# Mutating a nanobody against TsaE

The target is the tRNA threonylcarbamoyladenosine biosynthesis protein TsaE from Gammaproteobacteria.

Target sequence: MLTNSLYLDDEAATLEFGKVLAKATFQNPASSVASAAAESGIPSVGGVIHLHGDLGAGKTSLTRGLMRGYGYEGAVKSPTYTLVEPYEFKYCNIYHFDLYRLSDPEEVEYLGTDDYFAASNLCIFEWAERGSNIIPPADLRINIELEGTGRRLSCQSLSEKGELIAKRLWN

Starting nanobody, numbered sequentially along its chain: EVQLVESGGGLVQPGRSLTLSCAASGFTFSIYRMGWYRQAPGKQRELVAAIYAESPKYADSVKGRFTISRDNAKNSIYLQMNSLRPEDTALYYCAARSLLSGEFYWGQGTQVTVSS

In silico complex, binder last:
Amino acid sequence: MLTNSLYLDDEAATLEFGKVLAKATFQNPASSVASAAAESGIPSVGGVIHLHGDLGAGKTSLTRGLMRGYGYEGAVKSPTYTLVEPYEFKYCNIYHFDLYRLSDPEEVEYLGTDDYFAASNLCIFEWAERGSNIIPPADLRINIELEGTGRRLSCQSLSEKGELIAKRLWN
Amino acid sequence: EVQLVESGGGLVQPGRSLTLSCAASGFTFSIYRMGWYRQAPGKQRELVAAIYAESPKYADSVKGRFTISRDNAKNSIYLQMNSLRPEDTALYYCAARSLLSGEFYWGQGTQVTVSS
Repeated sequence: MLTNSLYLDDEAATLEFGKVLAKATFQNPASSVASAAAESGIPSVGGVIHLHGDLGAGKTSLTRGLMRGYGYEGAVKSPTYTLVEPYEFKYCNIYHFDLYRLSDPEEVEYLGTDDYFAASNLCIFEWAERGSNIIPPADLRINIELEGTGRRLSCQSLSEKGELIAKRLWN
Repeated sequence: EVQLVESGGGLVQPGRSLTLSCAASGFTFSIYRMGWYRQAPGKQRELVAAIYAESPKYADSVKGRFTISRDNAKNSIYLQMNSLRPEDTALYYCAARSLLSGEFYWGQGTQVTVSS
């Protein structure tokens, strides 16, 4: 179980780290972010990432960087009211969840969660603690906290897949 | 434009200490792998110490004697070199490596000479 942290100076640094995280989830670690952008995606190892942090900590900025790493150039906003926003790529899907307004765990089940949690897909949960009994356990837990004028990002691997991704991310 | 500027080199006696500094600009400092490399005359450039986030790594020949550190507020890394030996004599380079492209960027180097 690996725990690592780093300081992120600003939103641009958070977005850039999101791209590094995306690259760590590529099936082929030699593949580049530029190649993923040119091909509208690249095969993923998949996984479940839980994002923790207060409102405005940078969870959505990190997620936006991850989407950029897979070649998506559009707007990335947290799906606070819709619970999930799908991002479909040539070789995988990425699902962005926001559970802030979750009042009934069955709301997550109505979304057809088995399809979202297929092994090749990435699932990114903001406010994961609100669905802790229903959503899949994390492969990676990421916490983003204010530190000075920037942020402290910490990352904890919680599975064999999480350890694979974390080793690529931190080494 | 990426710039790395080393300082702190000099002539010191064996057993003494020296601190090298490297000021960086032109990239997102906190997410680059930063390091110190050295090159003695007639030898290949070799890794001395590297740091990514808060995780340092050291060459076996310097473990326990050298410490790399990072100050994100000043966009700087440092190399504290204790118990210096004549074989530590080299031109010391600051390096930054992009995690996205793998590309290295190098400073001009600062000379460290350990001699009695």

Nothing here is measured: all structures and effects on binding are computed predictions.

## Step 1: E54D

Binder Glu54, in CDR2, forms a salt bridge with target Arg152. Is E54D likely to make the binder stickier?

Prediction: No, likely unchanged. Asp54 only grazes Arg152, perhaps for lack of reach, and binder Ser30 loses its hydrogen bond to the target's Tyr7 backbone. The starting design remains the template, the best design so far.

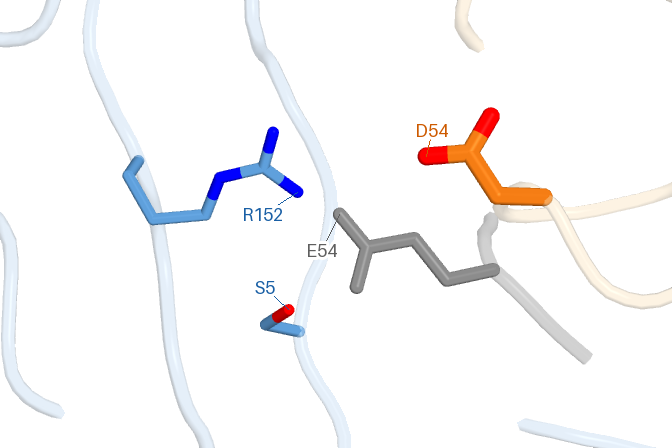
E54D near target Ser5 and Arg152, with the old side chain gray, the new one orange and target residues blue. The close-ups each come from a single predicted structure, whose polar contacts are dashed; the description keeps to bonds found in a majority of the models.

## Step 2: A53G

Binder Ala53, in CDR2, rests against target Leu6 and Trp170. Which tag fits A53G: better, worse or tie?

Prediction: Better, by far, and this becomes the template. Gly53 makes little contact, but CDR1 gains: Ser30 engages target Tyr7 and Asp9, and Ile31 replaces Thr28 against target Ala13. Binder Tyr52 loses its hydrogen bond to the target's Leu169 backbone. Removing the methyl may let the loops settle more favorably.

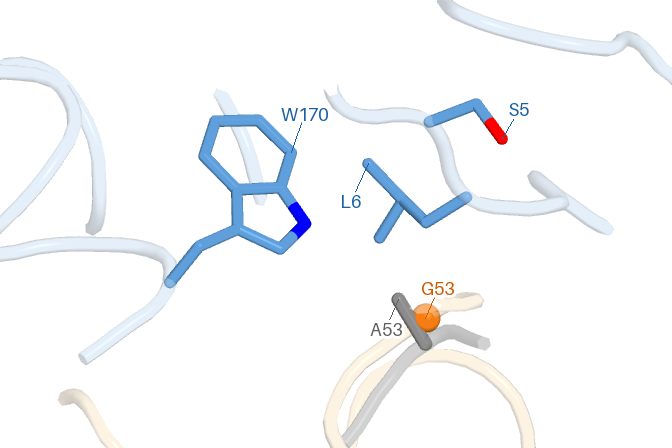
A53G beside target Ser5, Leu6 and Trp170.

## Step 3: I31T

Binder Ile31, in CDR1, lies against target Ala13 and Glu16. Is I31T predicted to improve on the template?

Prediction: No, a step backward. Thr31 keeps both contacts and adds a hydrogen bond to Glu16, which may not repay the lost hydrophobic bulk.

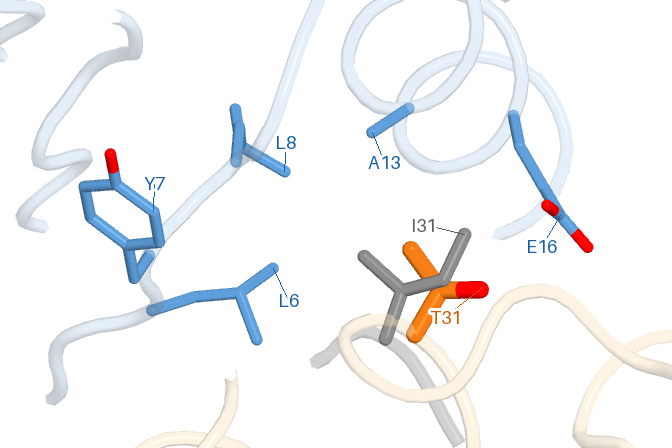
I31T near target Ala13 and Glu16.

## Step 4: R33Y+L100K

Binder Arg33, in CDR1, hydrogen-bonds to the target's Asn171 backbone, while Leu100, in CDR3, touches target Lys19 and Val20. Does R33Y+L100K enhance predicted binding?

Prediction: No, greatly diminished. No reliable bound structure emerges, and this step alone cannot separate the two mutations.

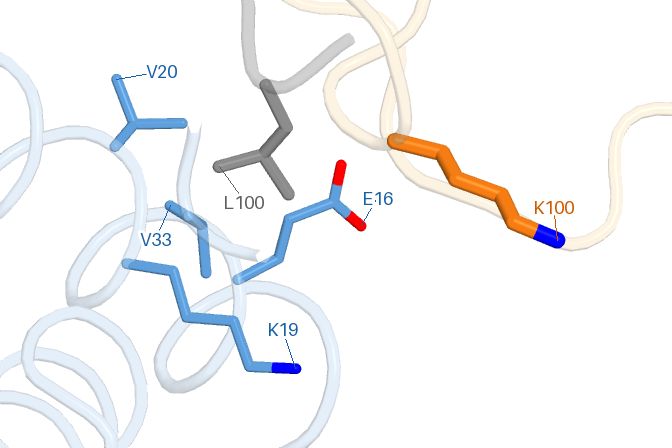
L100K laid onto the earlier design's pose, near target Lys19 and Val20.

## Step 5: S55K+L99V

Binder Ser55, in CDR2, hydrogen-bonds to target Asn4 and touches Trp170; CDR3's Leu99 meets target Val20. Is S55K+L99V likely to be stickier?

Prediction: No, likely less sticky. Both packing contacts survive, but the Asn4 bond disappears and binder Lys57 leaves target Asn171. These losses or the smaller valine could be responsible.

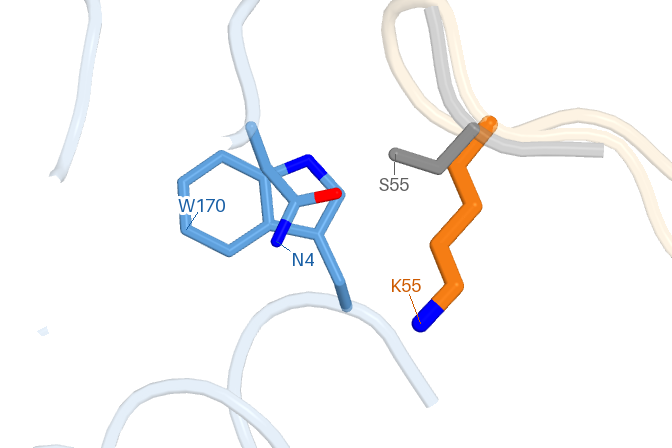
S55K beside target Asn4 and Trp170.

## Step 6: I31V

I31V trims one carbon from binder Ile31, which contacts target Ala13 and Glu16. Is the variant better, worse or tied?

Prediction: Worse. Val31 keeps only Glu16, while binder Ser30 and Lys57 lose their packing against target Tyr7 and Asn171, respectively. Isoleucine's extra carbon probably helps seat the loop.

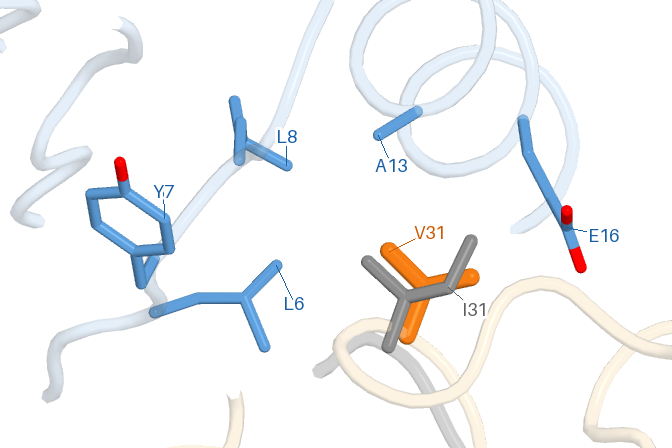
I31V near target Tyr7, Ala13 and Glu16.

## Step 7: L100K

Binder Leu100 leans on Lys19 and Val20 in a target helix. Is L100K alone a predicted improvement on the template?

Prediction: No, a large step backward. The binder cannot be placed confidently, possibly because a positive charge replaces a nonpolar group beside Lys19. This mutation could suffice to explain step 4.

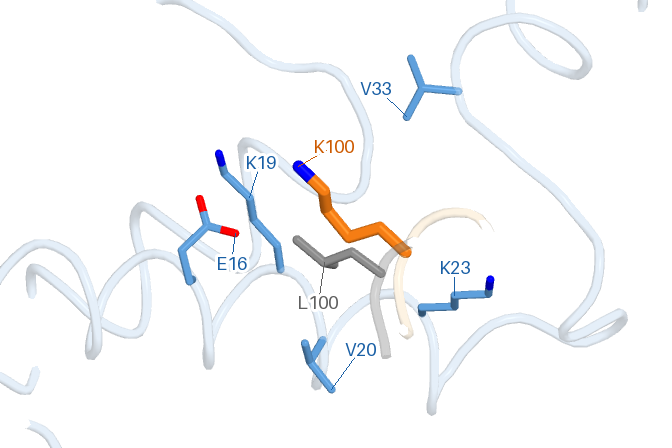
L100K near target Lys19, Val20 and Lys23.

## Step 8: Y52W

Binder Tyr52, in CDR2, nestles among target Leu6, Leu169 and Trp170. Is modelled binding enhanced by Y52W?

Prediction: No, sharply diminished. The complex has no dependable arrangement. Tryptophan's double ring may be too large for this hydrophobic patch.

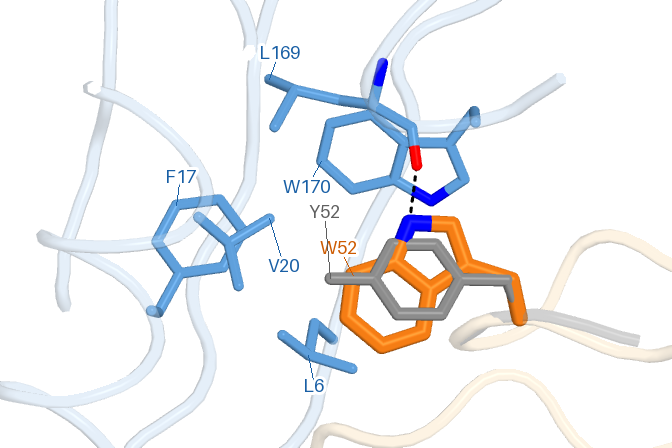
Y52W among target Leu6, Phe17, Leu169 and Trp170.

## Step 9: I31T+Y52W

Binder Ile31 touches target Ala13 and Glu16, and binder Tyr52 touches target Leu6, Leu169 and Trp170. Is I31T+Y52W likely to make the binder stickier?

Prediction: No, likely far less sticky. The binder's placement is uncertain. Each mutation is unfavorable alone, and pairing them brings no rescue.

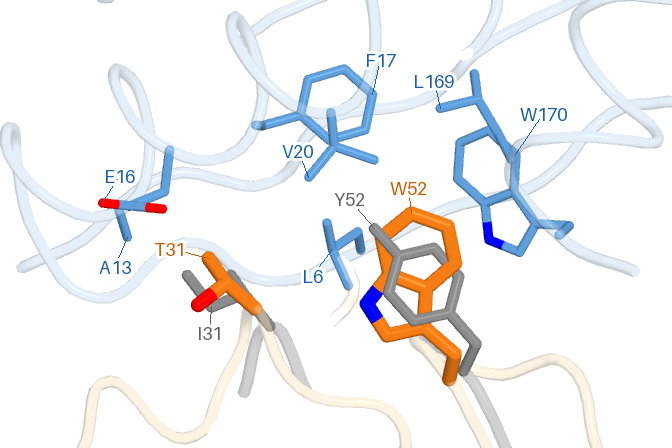
I31T+Y52W near target Ala13, Glu16, Leu169 and Trp170.

## Step 10: S30D

Binder Ser30 sits against target Tyr7, hydrogen-bonding to its backbone and to target Asp9. Does S30D rate as better, worse or a tie?

Prediction: Worse, by a wide margin. No trustworthy pose results. Aspartate cannot donate hydrogen bonds as serine does, and probably repels Asp9.

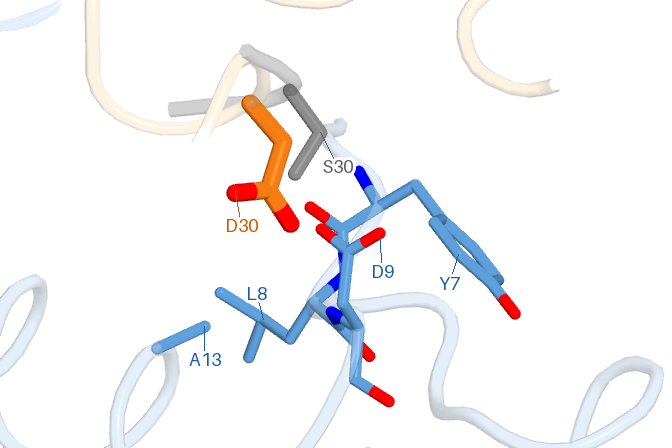
S30D laid onto the earlier design's pose, beside target Tyr7 and Asp9.

## Step 11: L100Y

L100Y puts an aromatic ring where binder Leu100 meets target Lys19 and Val20. Is it expected to improve on the template?

Prediction: No, a step backward. Tyr100 touches target Lys19 and Val33, and its backbone hydrogen-bonds to target Lys23. Losing Val20 may outweigh these gains.

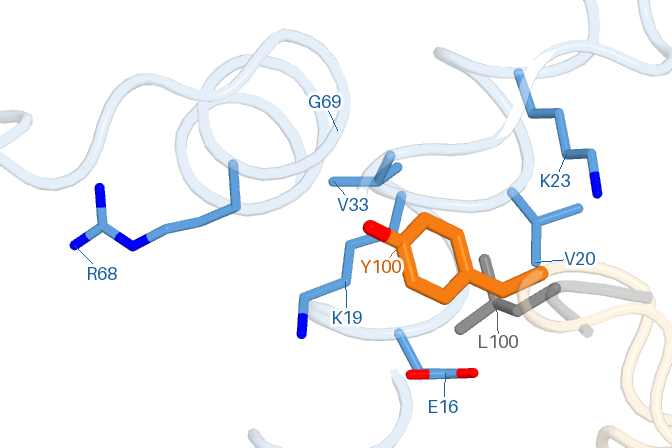
L100Y near target Lys19, Val20, Lys23 and Val33.

## Step 12: I31W

Binder Ile31 fits against the target helix at Ala13 and Glu16. Does I31W enhance computed binding?

Prediction: No, greatly diminished. No convincing complex forms in the model. Tryptophan may overfill a site that threonine and valine seem to underfill.

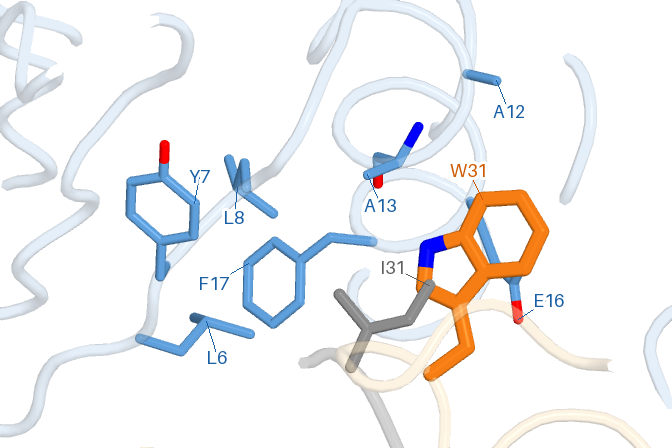
I31W laid onto the earlier design's pose, near target Ala13, Glu16 and Phe17.

## Step 13: E54W

Binder Glu54 pairs with target Arg152, touches target Ser5 and shares a backbone hydrogen bond with that serine. Is E54W likely to be stickier?

Prediction: No, likely much less sticky. The bound geometry is unresolved. Tryptophan cannot form the salt bridge and may crowd the target's strands.

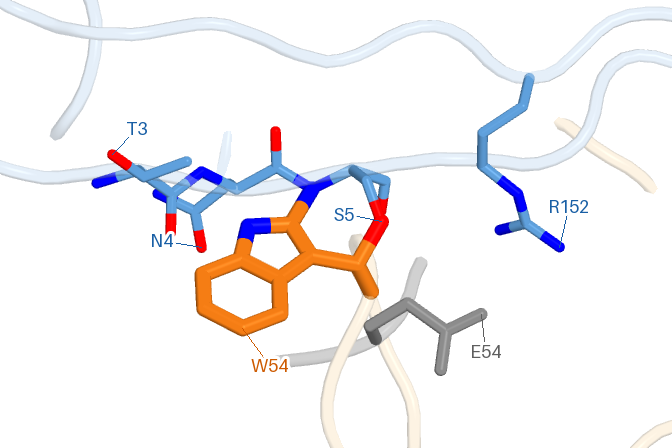
E54W near target Ser5 and Arg152.

## Step 14: I31V+P56I

Binder Ile31 contacts target Ala13 and Glu16, whereas Pro56, in CDR2, has no consistent target partner. Which tag suits I31V+P56I: better, worse or tie?

Prediction: Worse. Neither new residue holds a lasting contact; binder Ser30 lets go of target Tyr7, and binder Ser55 of target Asn4. I31V is unfavorable alone, so the part played by P56I is unclear.

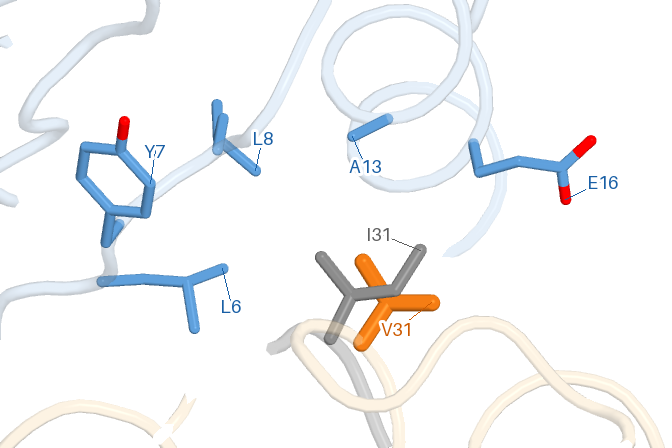
I31V beside target Tyr7, Ala13 and Glu16.

## Step 15: E54D+K57R

In CDR2, binder Glu54 engages target Ser5 and Arg152, and binder Lys57 rests on target Asn171. Is E54D+K57R predicted to improve on the template?

Prediction: Yes, an improvement, and both mutations join A53G in the template. Asp54 keeps the salt bridge and backbone bond and adds a hydrogen bond to Ser5. Arg57 adds one to Asn171, and the binder's Leu100 backbone adds one to target Lys23. These bonds plausibly explain the gain. E54D ties in step 1, but on a different template, so neither mutation earns sole credit.

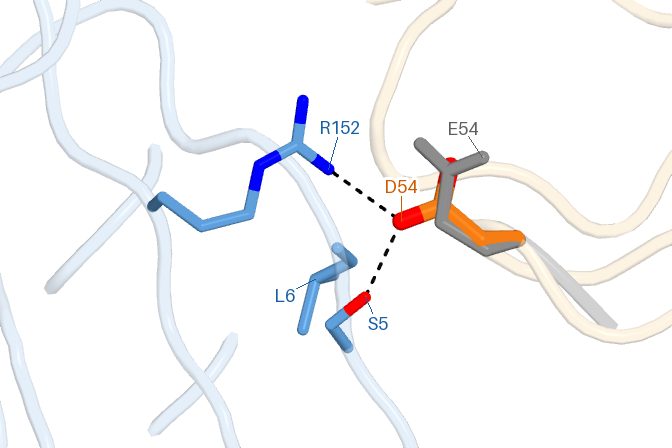
E54D beside target Ser5, Leu6 and Arg152.

## Step 16: G53I+R57N

Binder Gly53 brushes target Ser5 and Leu6, while binder Arg57 touches and hydrogen-bonds to target Asn171. Is predicted binding enhanced by G53I+R57N?

Prediction: No, strongly diminished. The binder finds no reliable position. Isoleucine may crowd the target, or asparagine may fall short of Asn171; the effects are not separated.

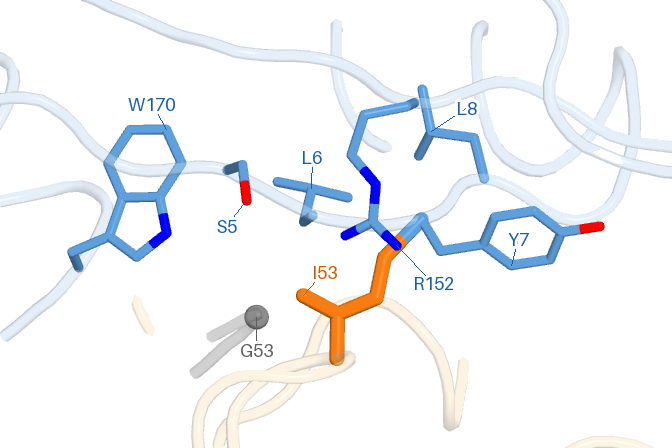
G53I near target Ser5, Leu6 and Trp170.

## Step 17: S55V+L100D

Binder Ser55 contacts target Asn4 and Trp170. Binder Leu100 covers target Lys19, Val20 and Val33, and its backbone bonds to Lys23. Is S55V+L100D likely to be stickier?

Prediction: No, likely far less sticky. No pose is credible. Valine lacks serine's hydroxyl and aspartate brings charge to nonpolar contacts, so either could be responsible.

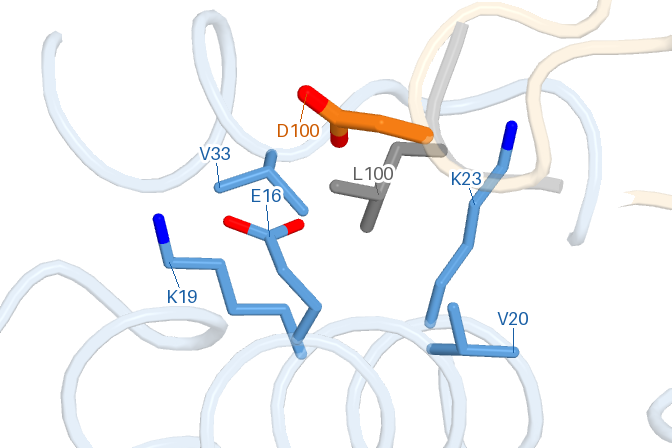
L100D laid onto the earlier design's pose, near target Lys19, Val20, Lys23 and Val33.

## Step 18: I31V

In the updated template, binder Ile31 still meets target Ala13 and Glu16. Is I31V here better, worse or tied?

Prediction: Worse. Val31 only skims those residues and target Leu6, Tyr7 and Leu8, again suggesting that valine is too small.

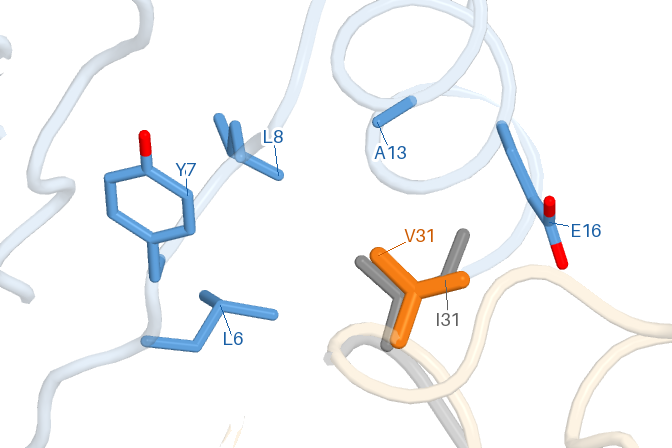
I31V near target Leu6, Tyr7, Leu8, Ala13 and Glu16.

## What the predictions favor

The best design is A53G+E54D+K57R. It is predicted to be far better than the start, with moderate confidence in its modelled interface.

Final sequence: EVQLVESGGGLVQPGRSLTLSCAASGFTFSIYRMGWYRQAPGKQRELVAAIYGDSPRYADSVKGRFTISRDNAKNSIYLQMNSLRPEDTALYYCAARSLLSGEFYWGQGTQVTVSS

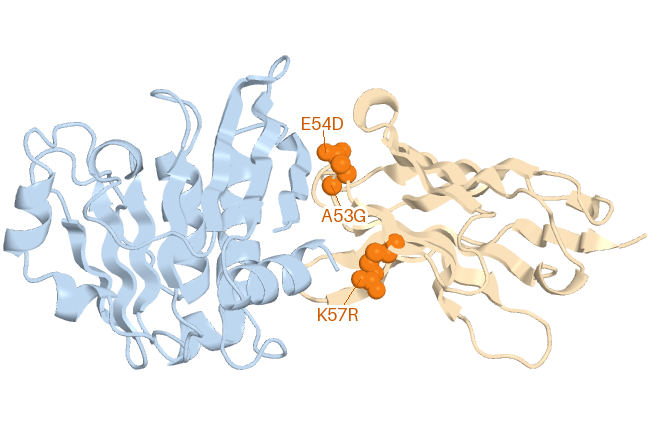
The final complex, with the target pale blue, the binder pale orange and side chains that differ from the start as orange spheres.

The predictions favor closely sized packing residues on the binder: Ile31 against target Ala13 and Glu16, Tyr52 against target Leu6, Phe17, Leu169 and Trp170, and Leu100 against target Lys19, Val20 and Val33. Binder Leu99 also meets Val20, though it is never varied alone. At binder position 53 they favor glycine, which brings the largest gain despite scarcely making contact.

Around these, they favor polar partners: binder Ser30 for target Tyr7 and Asp9, and an acidic side chain at binder position 54 for target Arg152. Binder Arg33, Ser55 and Arg57 hydrogen-bond to the target's Leu169 backbone, Asn4 and Asn171, respectively, although their individual worth is untested.

The predictions disfavor tryptophan at binder positions 31, 52 and 54, smaller side chains at 31, aspartate at 30, and lysine or tyrosine at 100. They also disfavor trading well-fitted nonpolar bulk at 31 or 100 for an extra hydrogen bond.